The binder covers a surface of a Fido domain-containing protein from Actinomycetota that centres on the target's proline-rich, largely hydrophobic N-terminal loop. Around this loop lie a helix carrying acidic and basic side chains, a second loop with polar groups available for hydrogen bonding, and parts of other helices. The binder is a nanobody (VHH) that meets this surface with its three variable loops, CDR1 to CDR3, and with its framework.

Target sequence: MKPLLPIPYEVVLRIHEDQIEKFGGMPGIRDEGLLESALAQPFASFGGVELYPSVVAKAARYGYGIIKNHPFADGNKRTGTALMFTFLRANGVRFKPRIEESYDVIITLAEGSMSYEELVSWIEAQI

Starting nanobody: QVQLVETGGGLVQPGGSLRLSCAASGFISDKDVMGWARQVPGKGLEWVSYISGSGYATYQSSVKGRFTISRDNAKSTVYLQMNSLKPEDTAVYYCARYGVEIEGSSFYIVSDYWGQGTQVTVSS

Numbering runs sequentially along each chain and follows no antibody scheme. Every structure and every effect on binding described here comes from computation, with nothing measured at the bench. Each round makes one substitution in the reference, meaning the best design so far, which at first is the starting nanobody.

Q: What does I102D, in CDR3, do to the starting design?

A: The design ranks far worse, so the reference is unchanged. The binder's Ile102 rests against the target's Val11 and Arg14, whereas the aspartate variant has no reliably predicted placement. An acid might look like a partner for arginine, but the isoleucine probably serves to cover the valine and the hydrocarbon stem of the arginine, which a short, charged side chain does poorly.

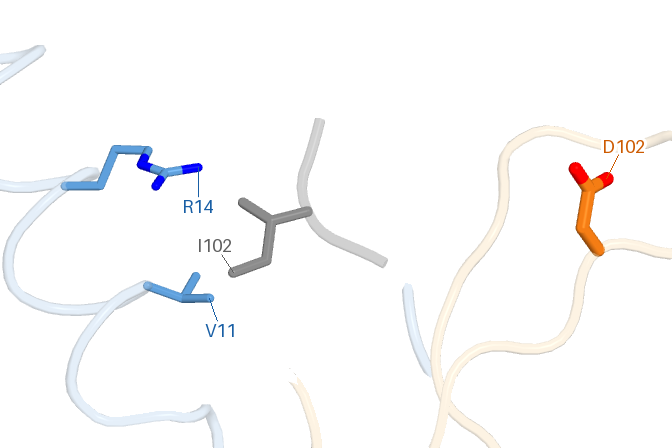
I102D laid onto the earlier pose, with the old side chain in gray, the new one in orange and the target's Val11 and Arg14 in blue. Throughout, dashed lines are the polar contacts of just the one model drawn; the description keeps to bonds found in a majority of the models.

Q: How does F107Y, which adds a hydroxyl to a CDR3 ring, fare?

A: The modelled interface improves, and this variant becomes the reference. Like the phenylalanine, Tyr107 lies against the target's Ile7, Pro8, Val11, Thr86 and Ala90. Its backbone gains a hydrogen bond to the target's Arg89, while the binder's Ser106 loses its bond to that residue and its Ser105 settles against the target's Asp18. The hydroxyl has no evident partner, so the benefit may come from a small reseating of the loop.

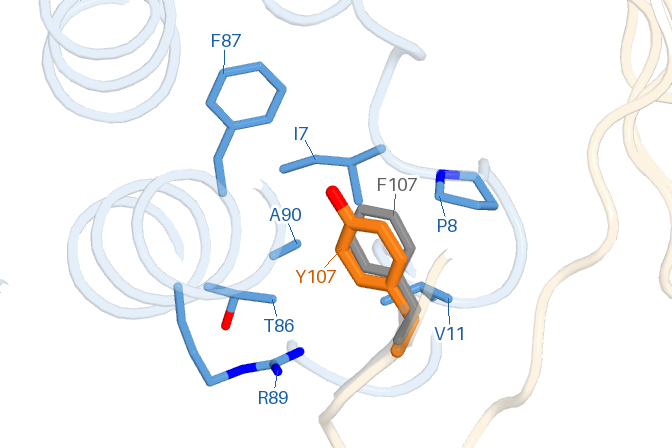
F107Y among the target's Ile7, Pro8, Val11, Thr86, Phe87, Arg89 and Ala90.

Q: What follows when Y107T puts threonine at the same position?

A: Binding is predicted to weaken greatly, and Tyr107 stays. The model no longer settles on a bound arrangement. Phenylalanine and tyrosine both span the mostly nonpolar patch between the target's Ile7 and Ala90, and threonine is presumably too small to do so.

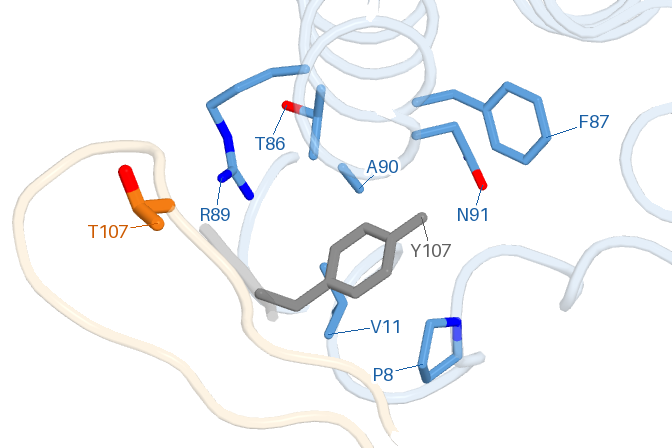
Y107T superimposed on the earlier pose, near target residues including Pro8, Val11, Thr86 and Ala90.

Q: In CDR2, how does G53K compare with the reference?

A: It ranks worse and is set aside. Gly53 only grazes the target's Glu10. The lysine leans on that glutamate without forming a salt bridge, and the binder's Ser105 loses contact with the target's Ile15. Bringing opposite charges together does not guarantee a gain, and making room for a side chain here may disturb the fit elsewhere.

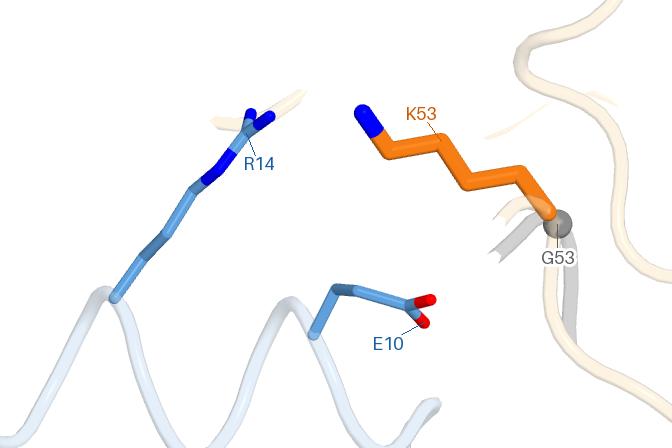
G53K with the target's Glu10 and Arg14.

Q: V33L lengthens a CDR1 side chain by one carbon. What is the effect?

A: The variant is less likely to bind, by the model, so valine is retained. Val33 touches the target's Leu5 and Pro8, but leucine keeps only Leu5. The framework residues Glu46, Trp47 and Gln60 also lose hydrogen bonds to the target's Ser45, Leu4 and Phe43, respectively. This suggests that the longer side chain nudges the nanobody out of register.

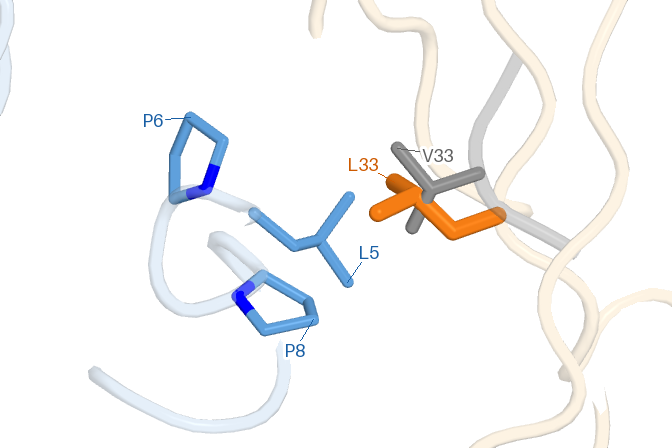
V33L beside the target's Leu5, Pro6 and Pro8.

Q: What happens with S106H, in CDR3?

A: The modelled interface deteriorates sharply, and the reference stands. Serine and histidine alike make only glancing contact with the target's Arg89, yet the nanobody shifts. Its Tyr50 and Val100 gain contacts with the target's Pro8 and Val11, while its Val33 leaves Leu5 and its Trp47 leaves Pro3. The larger residue may be hard to accommodate in the original orientation.

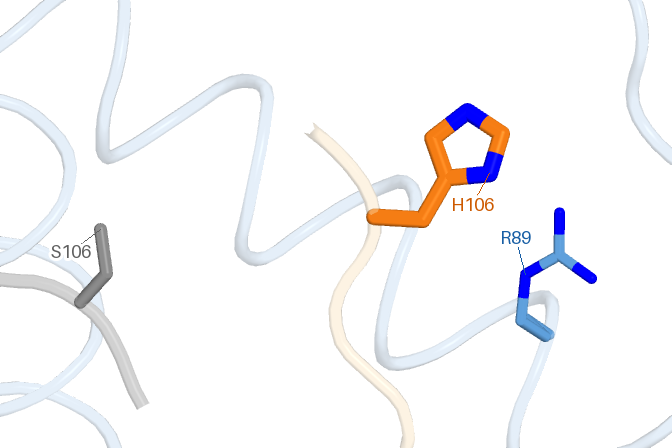
S106H and the target's Arg89, with the old binder laid onto the new pose.

Q: Y50E trades a CDR2 ring for an acid. How does the design respond?

A: The substitution is predicted to be severely damaging and is dropped. Tyr50 sits against the target's Pro6, and with glutamate no dependable complex emerges. Aromatic faces pair well with proline rings, so the likely cost is the loss of that pairing, together with a charge placed against a nonpolar surface.

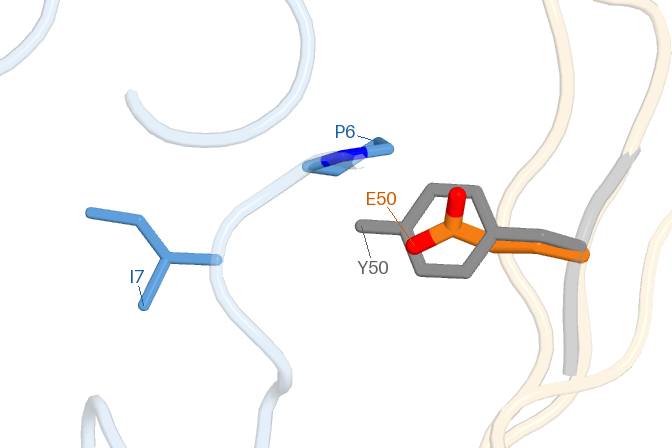
Y50E placed on the earlier pose, next to the target's Pro6 and Ile7.

Q: Where does G53S, with a small polar side chain in CDR2, rank?

A: It ranks worse than the reference, which keeps Gly53. Serine turns the marginal contact with the target's Glu10 into a hydrogen bond. However, the binder's Val33 parts from the target's Leu5, and its Tyr98 loses a hydrogen bond to the backbone of Pro3. Since serine and lysine both add local contact and both fall behind, the loop may need glycine's small size or backbone freedom.

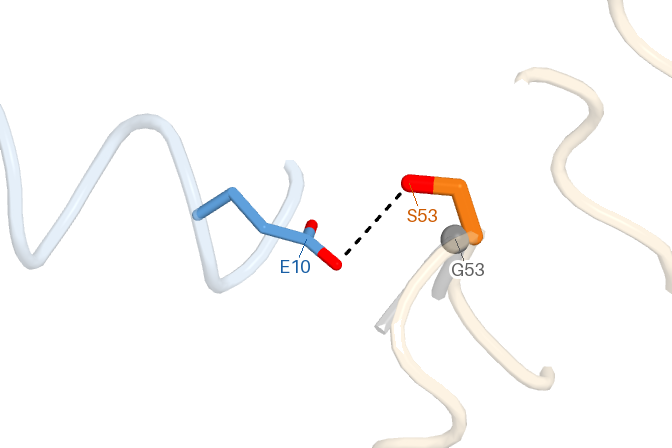
G53S alongside the target's Glu10.

Q: What does the model make of S106I, a branched, nonpolar choice in CDR3?

A: It predicts much weaker binding, so Ser106 remains. Isoleucine lies against the target's Arg89, which serine hardly reaches, but the nanobody moves. Its Val33 loses the target's Leu5, and its Glu46 loses the hydrogen bond to Ser45. Histidine causes these losses too despite its different chemistry, which points to bulk as the problem.

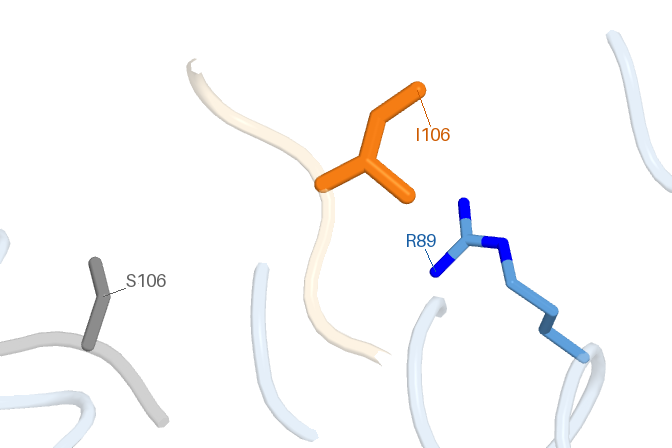
S106I by the target's Arg89, with the old binder superimposed on the new pose.

Q: Further along CDR3, what is the result of I109S?

A: By the model, this variant is far less likely to bind, and it is discarded. Ile109 covers the target's Leu5, while the serine version cannot be positioned with confidence. The binder's Val33 and Tyr98 also gather around that leucine, so a small polar residue probably leaves a gap in a hydrophobic cluster.

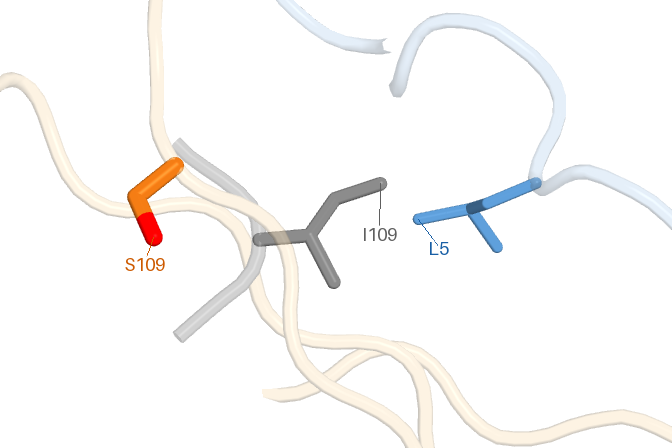
I109S overlaid on the earlier pose, with the target's Leu5.

Q: G104P places a proline in CDR3. How does the variant rank?

A: It ranks far worse, so the reference keeps Gly104. The glycine scarcely meets the target's Arg14, and with proline the model finds no convincing way to seat the nanobody. With so little direct contact to lose, the cause probably lies in the backbone: proline restricts its angles and removes an NH group, which may deny the loop the shape it needs.

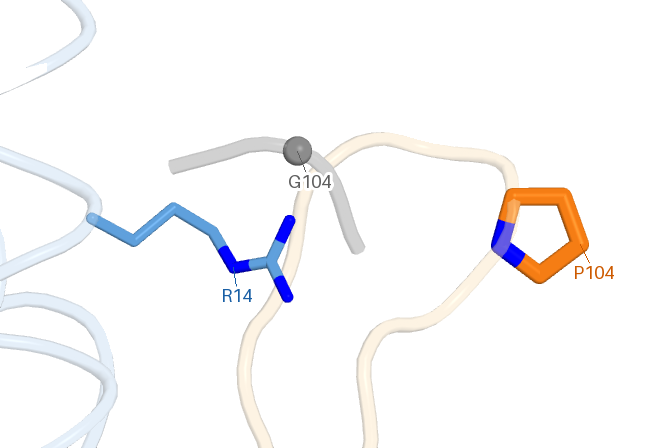
G104P set onto the earlier pose, near the target's Arg14.

Q: Y56H exchanges one ring for another in CDR2. What comes of it?

A: The exchange is predicted to be advantageous, and His56 joins Tyr107 in the reference. Histidine preserves the tyrosine's contact with the target's Tyr9 and adds a hydrogen bond to the target's Glu36. That bond plausibly explains the gain, since imidazole offers both a flat face for packing and an NH group for a carboxylate.

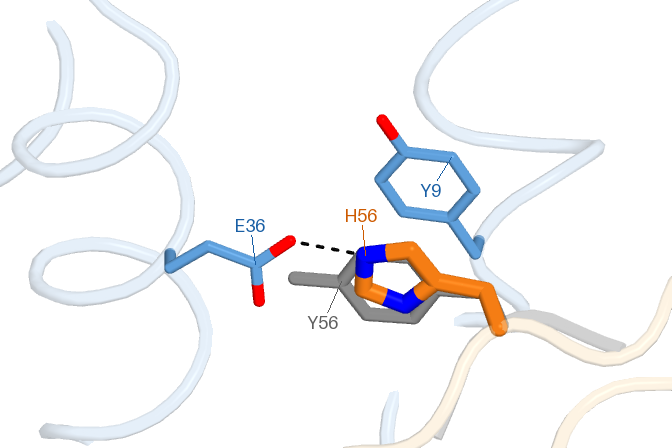
Y56H with the target's Tyr9 and Glu36.

Q: With His56 in place, how does V33L behave?

A: It ranks far worse, and Val33 is kept. Where valine meets the target's Leu5 and Pro8, leucine now merely brushes Leu5. The framework suffers again, as Glu46 and Gln60 give up contacts around the target's Ala44 and Ser45. A penalty in both backgrounds suggests that leucine's shape is a poor match for this site.

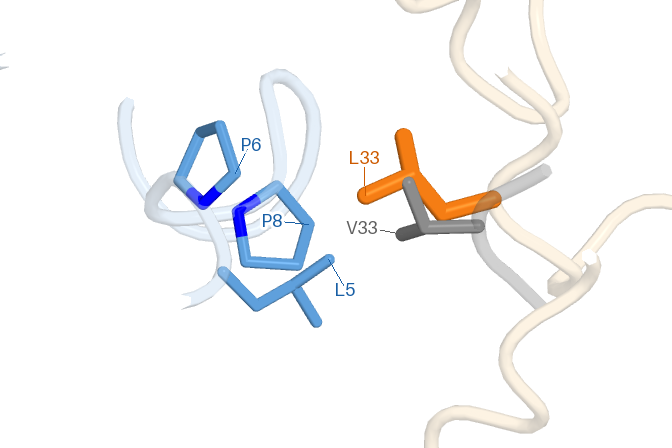
V33L near the target's Leu5, Pro6 and Pro8.

Q: T58V replaces a hydroxyl with a methyl group in CDR2. How does that turn out?

A: The modelled interface deteriorates, so threonine stays. Both residues touch the target's Ala40. The visible differences lie at the target's Arg89, which gains a hydrogen bond from the binder's Ser106 but loses its bond to the Tyr107 backbone and its contact with Tyr108. The contacts at position 58 do not explain the result.

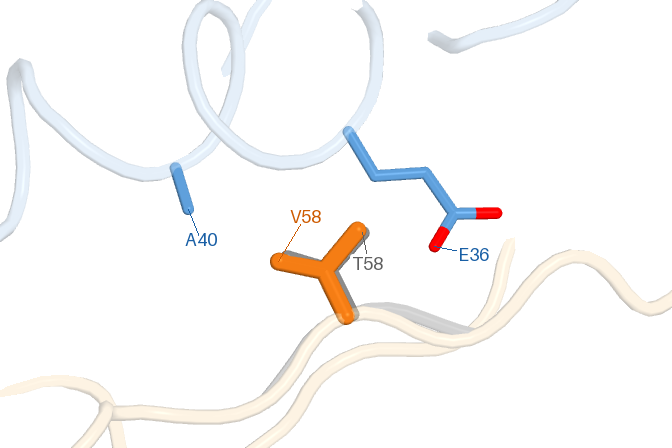
T58V beside the target's Glu36 and Ala40.

Q: What is predicted for S54D, also in CDR2?

A: Binding is expected to weaken greatly, and the substitution is rejected. Ser54 hydrogen-bonds to the target's Glu10 through both backbone and side chain. Aspartate instead brings a negative charge close to that glutamate. Repulsion probably drives the accompanying shift, in which the binder's Val33, Lys43 and Glu46 lose contacts with the target's Leu5, Gly48 and Ser45.

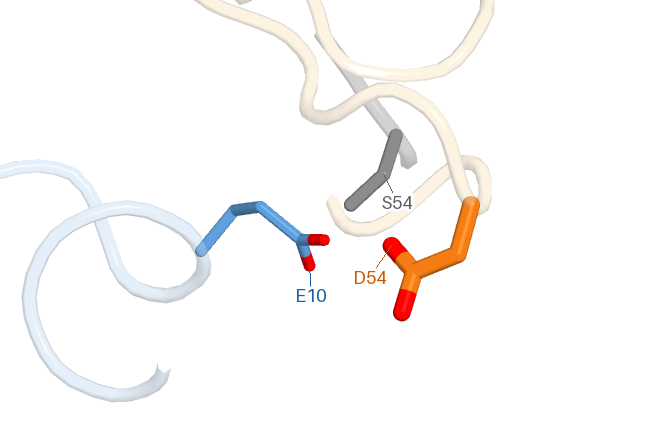
S54D and the target's Glu10.

Q: How does an aromatic residue do in CDR1, with V33Y?

A: It is predicted to be highly damaging, leaving the reference as it is. Tyrosine touches the target's Leu5 and Pro8, as valine does, but the binder's Val100 comes away from Pro8 and its Glu46 no longer rests on the target's Ser45. Taken with the leucine rounds, this suggests that extra bulk at position 33 comes at the expense of other contacts.

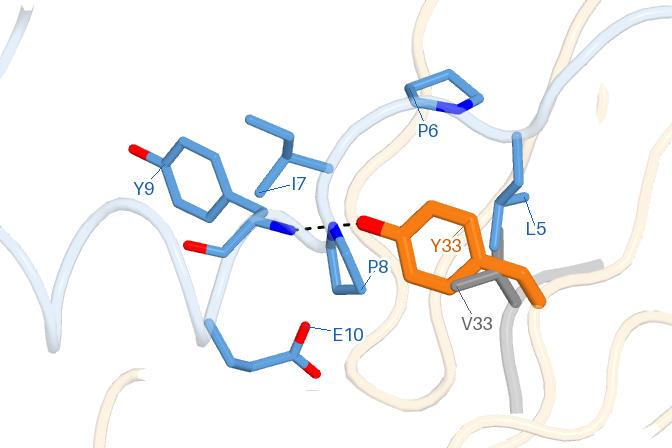
V33Y along the target's stretch from Leu5 to Glu10.

Q: M34A shortens the next side chain in CDR1. What does it do?

A: The design ranks better and becomes the reference. Neither methionine nor alanine keeps a consistent contact with the target, so the effect appears indirect. The binder's Tyr98 now lies against the target's Pro6 and Pro8, and its hydrogen bond moves from the backbone of Pro3 to that of Pro6. Meanwhile, the binder's Val33 and Ser105 lose touch with the target's Leu5 and Ile15. Position 34 usually points into a nanobody's core, where a smaller residue may let the neighbouring strands and loops resettle.

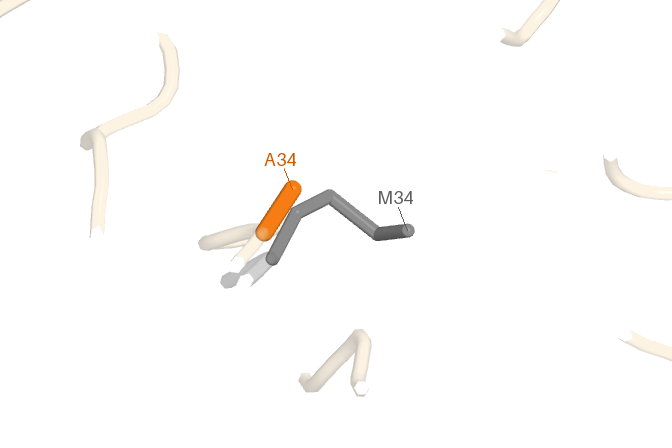
M34A, with no target residue close enough to be drawn.

Q: What is the outcome of I109Y, which brings a ring to this CDR3 position?

A: The modelled interface deteriorates greatly, and Ile109 is retained. Tyrosine keeps the contact with the target's Leu5, reaches Pro8 and hydrogen-bonds to the backbone of Pro6, while the binder's Tyr107 loses its backbone bond to the target's Thr86. These changes hardly account for so large a drop. With serine also ranking far lower, the position may call for a medium-sized aliphatic side chain.

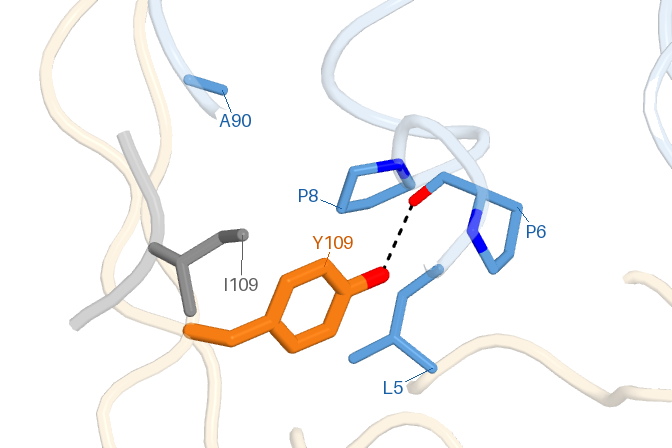
I109Y with the target's Leu5, Pro6, Pro8 and Ala90.

The best design overall carries M34A+Y56H+F107Y. It ranks far better than the starting nanobody, and its interface is predicted with confidence.

Final nanobody: QVQLVETGGGLVQPGGSLRLSCAASGFISDKDVAGWARQVPGKGLEWVSYISGSGHATYQSSVKGRFTISRDNAKSTVYLQMNSLKPEDTAVYYCARYGVEIEGSSYYIVSDYWGQGTQVTVSS

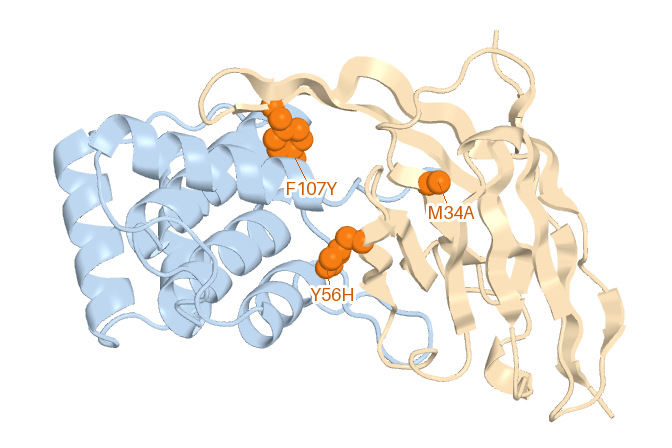
The whole final complex, with the target in pale blue, the binder in pale orange and the side chains changed by M34A+Y56H+F107Y as orange spheres.

The predictions favor a binder that wraps the target's N-terminal loop in aromatic and aliphatic side chains. The rings of the binder's Trp47, Tyr50, Tyr98 and Trp114 meet the loop's prolines, its Val33 and Val100 touch the target's Pro8, and its Ile109 covers the target's Leu5. Position 107 does best with a large ring, tyrosine ahead of phenylalanine, across the target's Ile7, Val11, Thr86 and Ala90, and position 102 with a hydrophobic residue against the target's Val11 and Arg14.

Around that centre, the favored design supplies polar partners: Ser52 and Ser54 for the target's Glu10, His56 for its Glu36, Ser105 for its Asp18 and Gln19, Glu46 and Gln60 for its Ser45, and Asp112 for its Lys2. The model also prefers several binder residues to be small, with alanine at 34, glycine at 53 and 104, and serine at 106, and it ranks threonine above valine at 58. The predictions argue against acids at binder positions 50, 54 and 102, added bulk at 33, 53 and 106, proline at 104, small polar residues at 107 and 109, and tyrosine at 109.